Substitutions in a minibinder against a DUF1311 domain-containing protein

The target was a DUF1311 domain-containing protein from Comamonadaceae.

Target sequence: MNLQKFALFAWAAALGFPSLAQPACDARADAEVDAVTREFAARSPGKGTGPAQQVWAKELHEALQAVAQRHEACRKANTPAPTAAQTQRRDGCLDANRRQFDAMDKRYQGRTLSFQEQTQWRTEQQKLLDERNACTQQK

Starting binder sequence: MEELFKELGIEDDLLKAILNYMYEKAKEKGLEKTFKEALKEAKKSPKNDAALLLALYQEISSEPGSEESKFVIKGYEKLFR

This is the structural model for those sequences.
Amino acid sequence: MNLQKFALFAWAAALGFPSLAQPACDARADAEVDAVTREFAARSPGKGTGPAQQVWAKELHEALQAVAQRHEACRKANTPAPTAAQTQRRDGCLDANRRQFDAMDKRYQGRTLSFQEQTQWRTEQQKLLDERNACTQQK
Amino acid sequence: MEELFKELGIEDDLLKAILNYMYEKAKEKGLEKTFKEALKEAKKSPKNDAALLLALYQEISSEPGSEESKFVIKGYEKLFR
């Protein structure tokens, strides 16, 4: 089953919102995430596990998904459709990057990390995320 | 879920609200047991709350690493700073 996958996927917490191709789309989406998180922090649902907390969590999640959808629409409006060759290269690049993420996750799997090791782990994650975004830009 | 939160030392109300939402999404897919086991496994490693939430979200997502999960985790990072 997938329990090892959770340990292997702990890497994504350091993900910023980088895009090398569409700076205006990226800046807009980052501002929208900031606004969403400020709004939802300010209207915290209080203690408990009832319907109000469930609605708050659902609305937060949906708001963040909507930012992602608007960002994708922004990118598509400003980017020509890729050719079949470009798509194949992009997919190969992304697959290689995924293998690097898996290797990183295995190195840190099941360990209690010191502060220095946590910093190193987040730095490696950011490097791999930057390389992943490069797959969609130039490859 | 409250008994599991006590067992794992999870006390933050906002984190619990988000975890309960994810649990409800897992139930819709028949992944209740998988989600609880994944939460237990994720708590074995020291992680910040945003990393925990992303790991669990991606386990129940049909497209891990998708654009949507990037924005979801970015929001969690800003919320729990």

All structures and binding outcomes here are predictions from modeled interfaces, and none was measured.

Design 1. The starting binder, the first parent sequence, received A50V in helix 4 and E77R in helix 5. Neither original residue had a steady contact with the target. The design came out level with its parent in the prediction, and neither substitution was kept. V50 and R77 also made no steady contact, which may explain why a larger side chain and a reversed charge mattered so little. The pose shifted, and binder E68 gained packing and a hydrogen bond with target Q65.

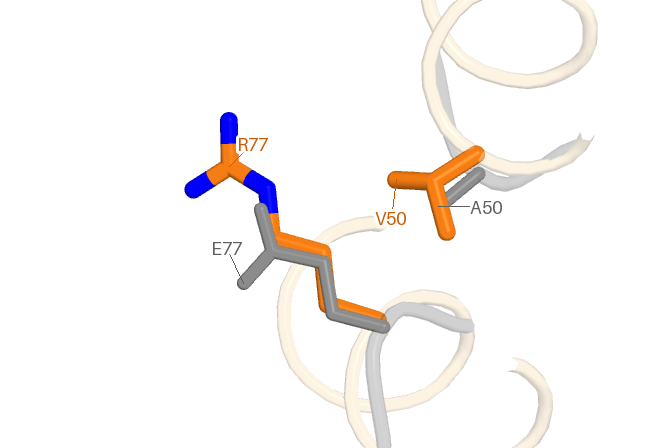
Binder substitutions A50V and E77R, with no target residue near enough to draw; close-ups show old side chains in gray, new ones in orange and target residues in blue. Each close-up shows one of several predicted models, with close polar atoms joined by dashes; the text goes by what most predictions agree on, which may be fewer bonds.

Design 2. A51G in helix 4 was paired with F71V in helix 5. Binder A51 had no steady contact, whereas the F71 ring lay against target A29, V33, V67, A68 and H71. The prediction put the pair about even with the parent sequence, which stayed. G51 remained uninvolved, and V71 reached only target V67 and A68. In a shifted pose, binder V72 left target H61, while binder D13 and K16 engaged the target loop at G48 and T49. Those gains may have offset the lost packing.

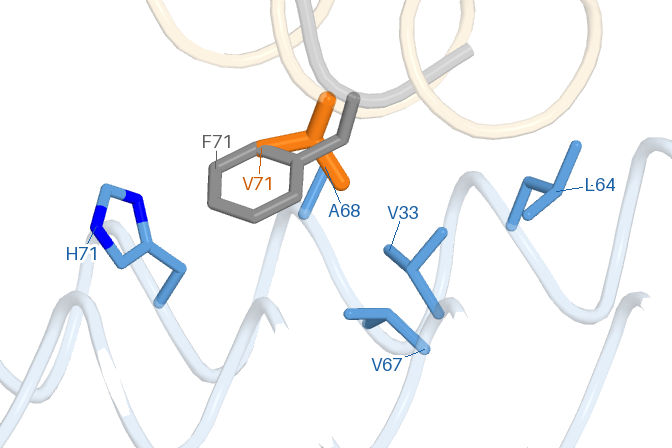
Binder F71V with target V33, L64, V67, A68 and H71.

Design 3. E41D shortened an acidic side chain in binder helix 3 that had no steady target contact. The result was a tie in the prediction, so the parent sequence was retained. The pose moved and D41 grazed target L113, S114 and Q118, probably too lightly to matter.

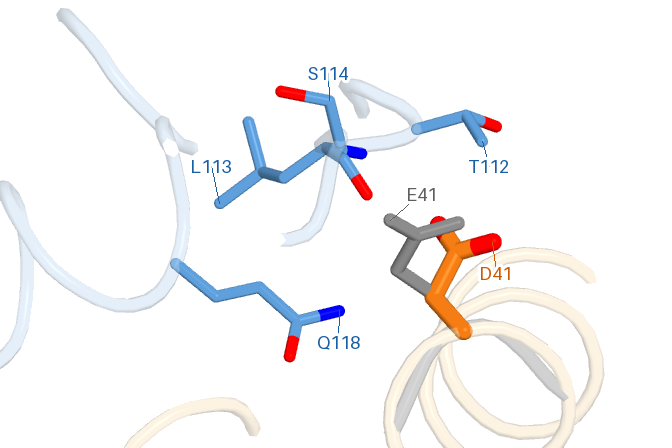
Binder E41D with target T112, L113, S114 and Q118.

Design 4. K78D reversed a charge in binder helix 5. The lysine had formed salt bridges with target D30 and D34 and packed against V33, D34 and T37. This design came out behind in the prediction and was dropped. It yielded no reliable pose from which to read contacts. A short, negative aspartate would probably be repelled by the target's aspartates, and it lacks the long hydrocarbon stem that lysine uses for packing.

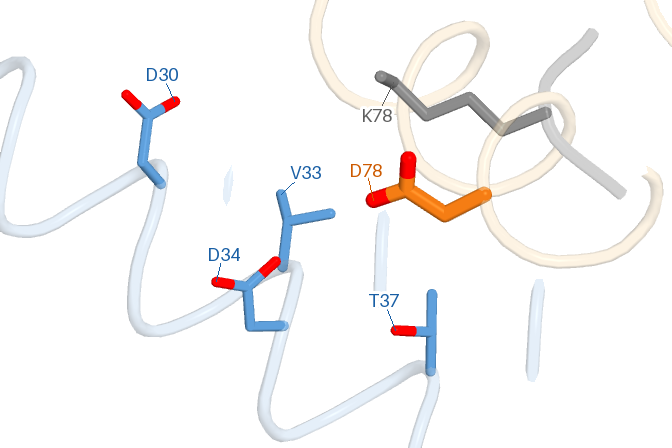
Binder K78D with target D30, V33, D34 and T37.

Design 5. K74I replaced another helix 5 lysine, which only brushed target D30 and V33. Neither ahead nor behind in the prediction, the design left the parent sequence in place. The pose shifted, I74 packed against target W11, and binder E59 formed a salt bridge with target R122. The lysine's light contacts were apparently replaceable, though the new ones brought no advantage.

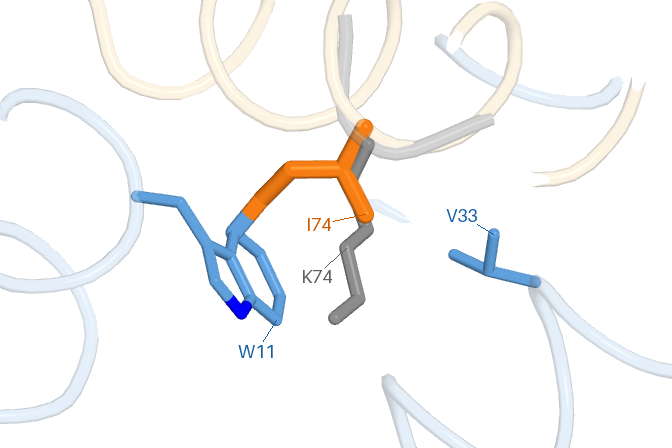
Binder K74I with target W11 and V33.

Design 6. G75M added a long side chain in binder helix 5, where glycine had lightly touched target V33, T37 and L64. In the prediction it fell behind the parent sequence, and it was discarded. No dependable pose emerged. Glycine lets helices approach closely, so the likely problem was a lack of room for methionine, however well a nonpolar group might suit its neighbors.

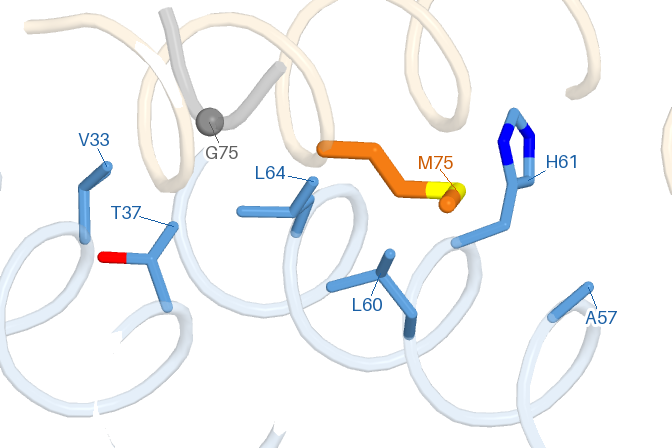
Binder G75M, overlaid on the parent's pose, with target V33, T37, A57, L60, H61 and L64.

Design 7. E67S replaced a glutamate in binder helix 5 that hydrogen-bonded to target H71. The design came out on a par with the parent sequence in the prediction and was not kept. S67 only skimmed target A68 and H71, while the shifted pose brought binder D13 onto target G48 and binder K16 onto T49. The lost hydrogen bond was perhaps worth little, or was balanced by these loop contacts.

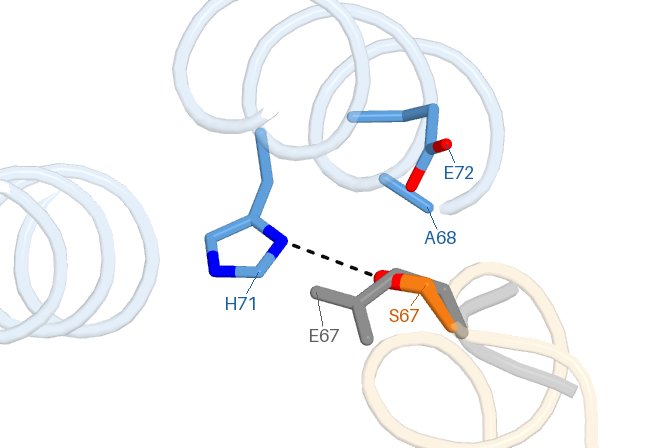
Binder E67S with target A68, H71 and E72.

Design 8. K16I exchanged a lysine in binder helix 2, with no steady target contact, for a branched nonpolar residue. It came out far ahead in the prediction and became the parent sequence. I16 lightly touched target G48 and T49, the pose shifted, and binder E2 gained a hydrogen bond to T49. Replacing a flexible, charged side chain with a nonpolar one may have helped this loop settle against the binder, although such modest contacts do not fully explain the size of the gain.

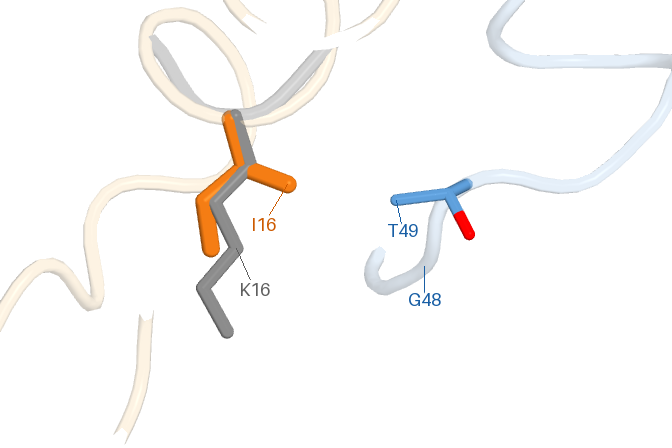
Binder K16I with target G48 and T49.

Design 9. D13Q substituted a longer, neutral side chain for a helix 2 aspartate that packed against target G46 and K47. The prediction placed it far behind, and D13 stayed. Q13 kept K47 and hydrogen-bonded to the backbone of target G48, but lost G46. Binder N20 also left target T49, while binder K74 gained a salt bridge with target D30. A short acidic residue may suit this lysine-bearing loop better, and the new polar bonds did not compensate.

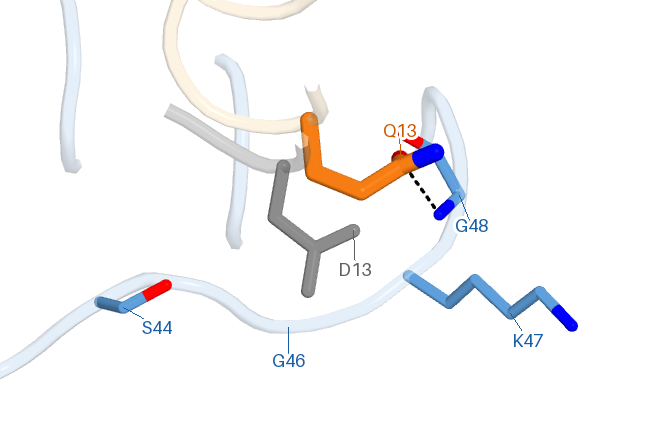
Binder D13Q with target S44, G46, K47 and G48.

Design 10. I16L in helix 2 came with E68Q in helix 5. Binder I16 had grazed target G48 and T49, and binder E68 had packed on target A68 and hydrogen-bonded to Q69. Together they finished level in the prediction, leaving the parent sequence unchanged. L16 still brushed T49, and Q68 kept the packing without the hydrogen bond. Unless opposing effects canceled, either nonpolar isomer served at position 16, and the bond to Q69 was dispensable.

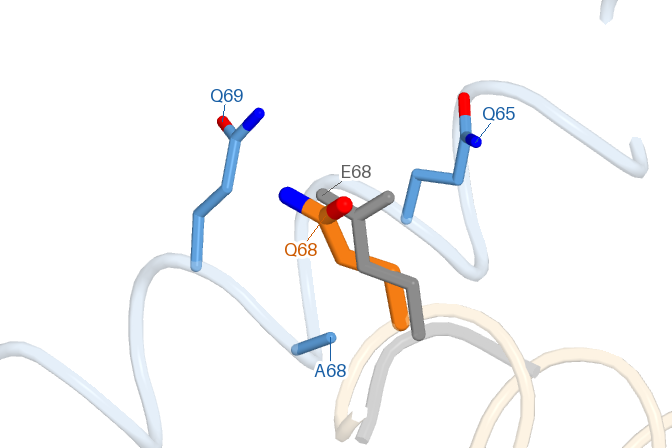
Binder E68Q with target Q65, A68 and Q69.

Design 11. I18V trimmed a carbon from a residue in binder helix 2 that packed against target W56 and L60. The design came out far behind in the prediction and was set aside. V18 held W56 but no longer reached L60. Binder N20, E68 and F71 also lost contacts with target T49, Q69 and V67, respectively, though the salt bridge from binder K74 to target D30 reappeared. Underfilling this hydrophobic patch probably loosened the fit of both binder helices.

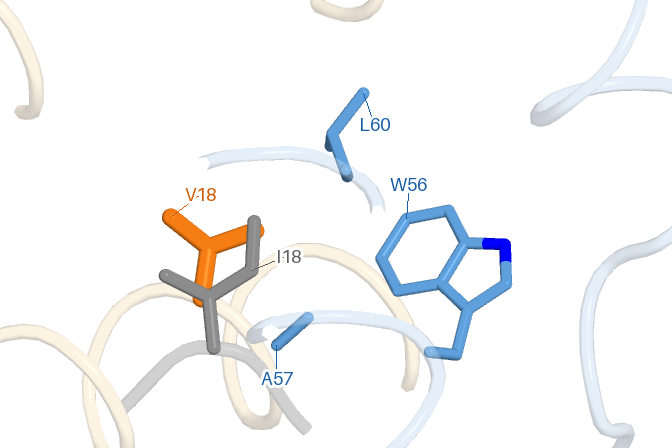
Binder I18V with target W56, A57 and L60.

Design 12. N20Q lengthened an amide side chain in binder helix 2 that rested on target T49. This one came out ahead in the prediction and was carried forward, alongside I16, as the parent sequence. Q20 still packed on T49, and binder E41 lost a contact with target F115. The extra reach may have allowed a more comfortable fit against the loop, but the contacts gave no clear explanation.

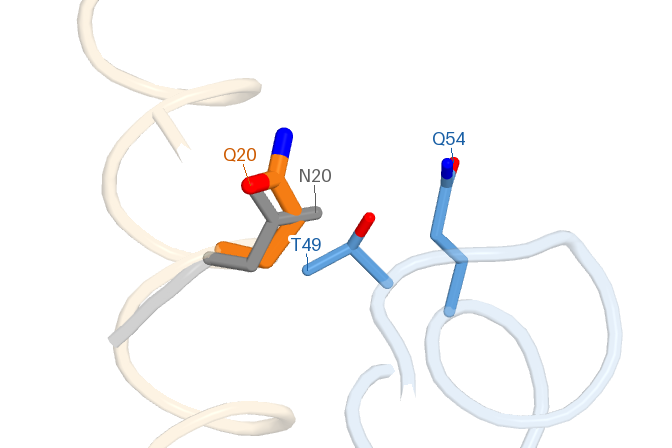
Binder N20Q with target T49 and Q54.

Design 13. F71L replaced the ring in binder helix 5 that packed against target A29, V33, V67, A68 and H71. It ended up behind the parent sequence in the prediction, so F71 remained. L71 kept all those partners except A29. Binder E68 switched its hydrogen bond from target Q69 to Q65, binder V72 met target L64, and binder K74 bridged to target D30. Leucine may have filled the site less well. Size alone was no rule, however, since the smaller valine had tied in design 2, with A51G, a different parent and a shifted pose.

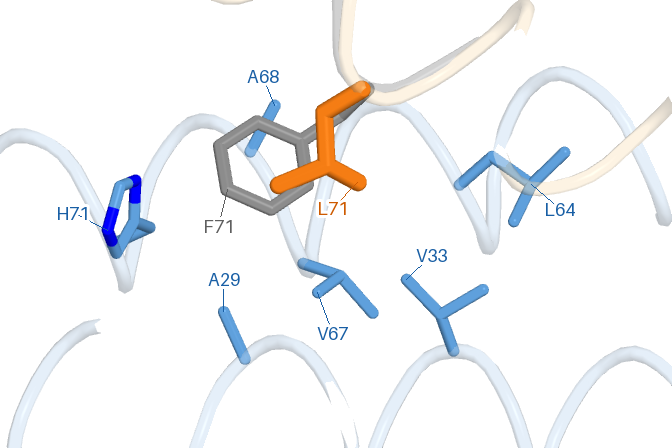
Binder F71L with target A29, V33, L64, V67, A68 and H71.

Design 14. G75D put an acidic side chain in place of the helix 5 glycine that brushed target V33, T37 and L64. In the prediction the design came out far behind, and the parent sequence stood. As with methionine, no trustworthy pose was found. Both results suggested too little space for these side chains, and aspartate may have paid an added cost for burying a charge beside nonpolar residues.

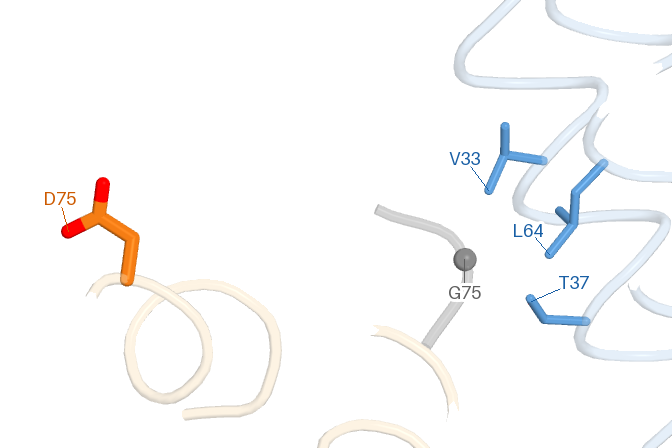
Binder G75D, overlaid on the parent's pose, with target V33, T37 and L64.

Design 15. L14M in helix 2 was combined with L31K in helix 3. Binder L14 had packed against target S44 and W56, while L31 had no steady contact. The prediction put the pair ahead, and both entered the parent sequence. M14 kept W56 and traded S44 for target A41 and P45, while K31 made no steady contact. Binder A17 moved from target Q53 to P45, binder I18 and E68 gained packing on target H61 and Q65, respectively, and binder Y57 left H61. Flexible methionine plausibly fitted the nonpolar surface better, but its effect could not be separated from that of L31K.

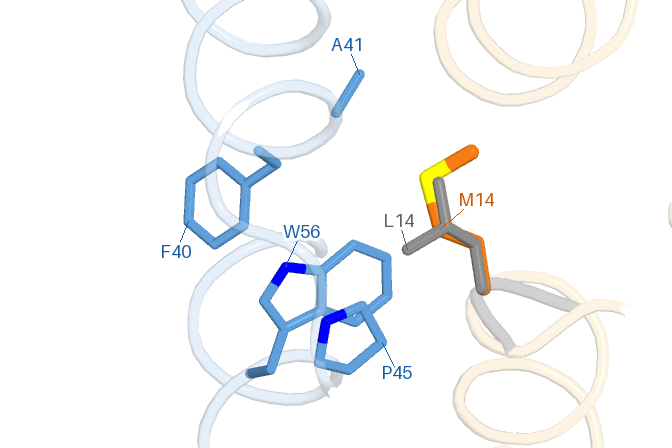
Binder L14M with target F40, A41, P45 and W56.

Design 16. I18M replaced the branched helix 2 residue that by now packed against target W56, L60 and H61. The design came out behind in the prediction and was not adopted. M18 touched target A57 and L60 but lost W56 and H61. Binder M14 left target A41, binder F71 left V33, and binder E68 lost its hydrogen bond to Q69. Restored contacts from binder A17, Y57 and K74 to target Q53, H61 and D30, respectively, did not make up for this. Valine had missed L60 and methionine missed W56, suggesting that isoleucine's shape mattered because it spanned both.

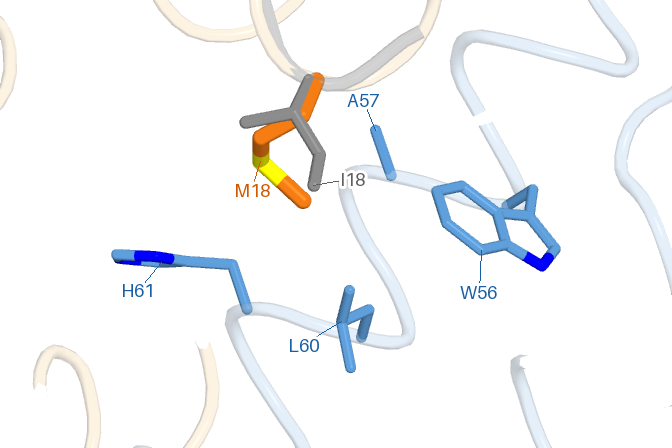
Binder I18M with target W56, A57, L60 and H61.

The best overall was design 15, carrying L14M, K16I, N20Q and L31K. It came out far ahead of the starting binder in the prediction, with a confidently modeled interface.

Final binder sequence: MEELFKELGIEDDMLIAILQYMYEKAKEKGKEKTFKEALKEAKKSPKNDAALLLALYQEISSEPGSEESKFVIKGYEKLFR

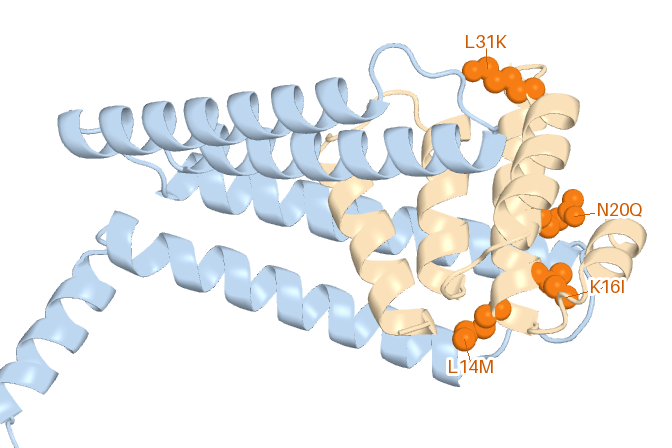
The whole final complex, with the target in pale blue, the binder in pale orange and side chains that differ from the start as orange spheres.

The predictions favored an interface carried by binder helices 2 and 5. In helix 2, they favored nonpolar packing around target W56, with isoleucine at binder position 18 also reaching L60. Binder M14 and A17 covered target W56 and P45, though methionine was tested only together with L31K, and Y21 lay against target A57, K58 and H61. Beside the target loop from G46 to T49, the preferred binder residues were a short acid at 13, a nonpolar side chain at 16 and glutamine at 20.

In helix 5, the predictions favored glycine at 75, a long positive side chain at 78 facing target D30 and D34, and, less clearly, phenylalanine at 71. Binder Y76 and L79 added contacts with target H61 and L60, respectively, but were never varied. The changes to avoid were bulk or charge at 75, an acid at 78, valine or methionine at 18, glutamine at 13 and leucine at 71. An extra polar bond was a poor guide to predicted binding: the salt bridge from binder K74 to target D30 appeared repeatedly in designs that lost packing elsewhere and came out behind.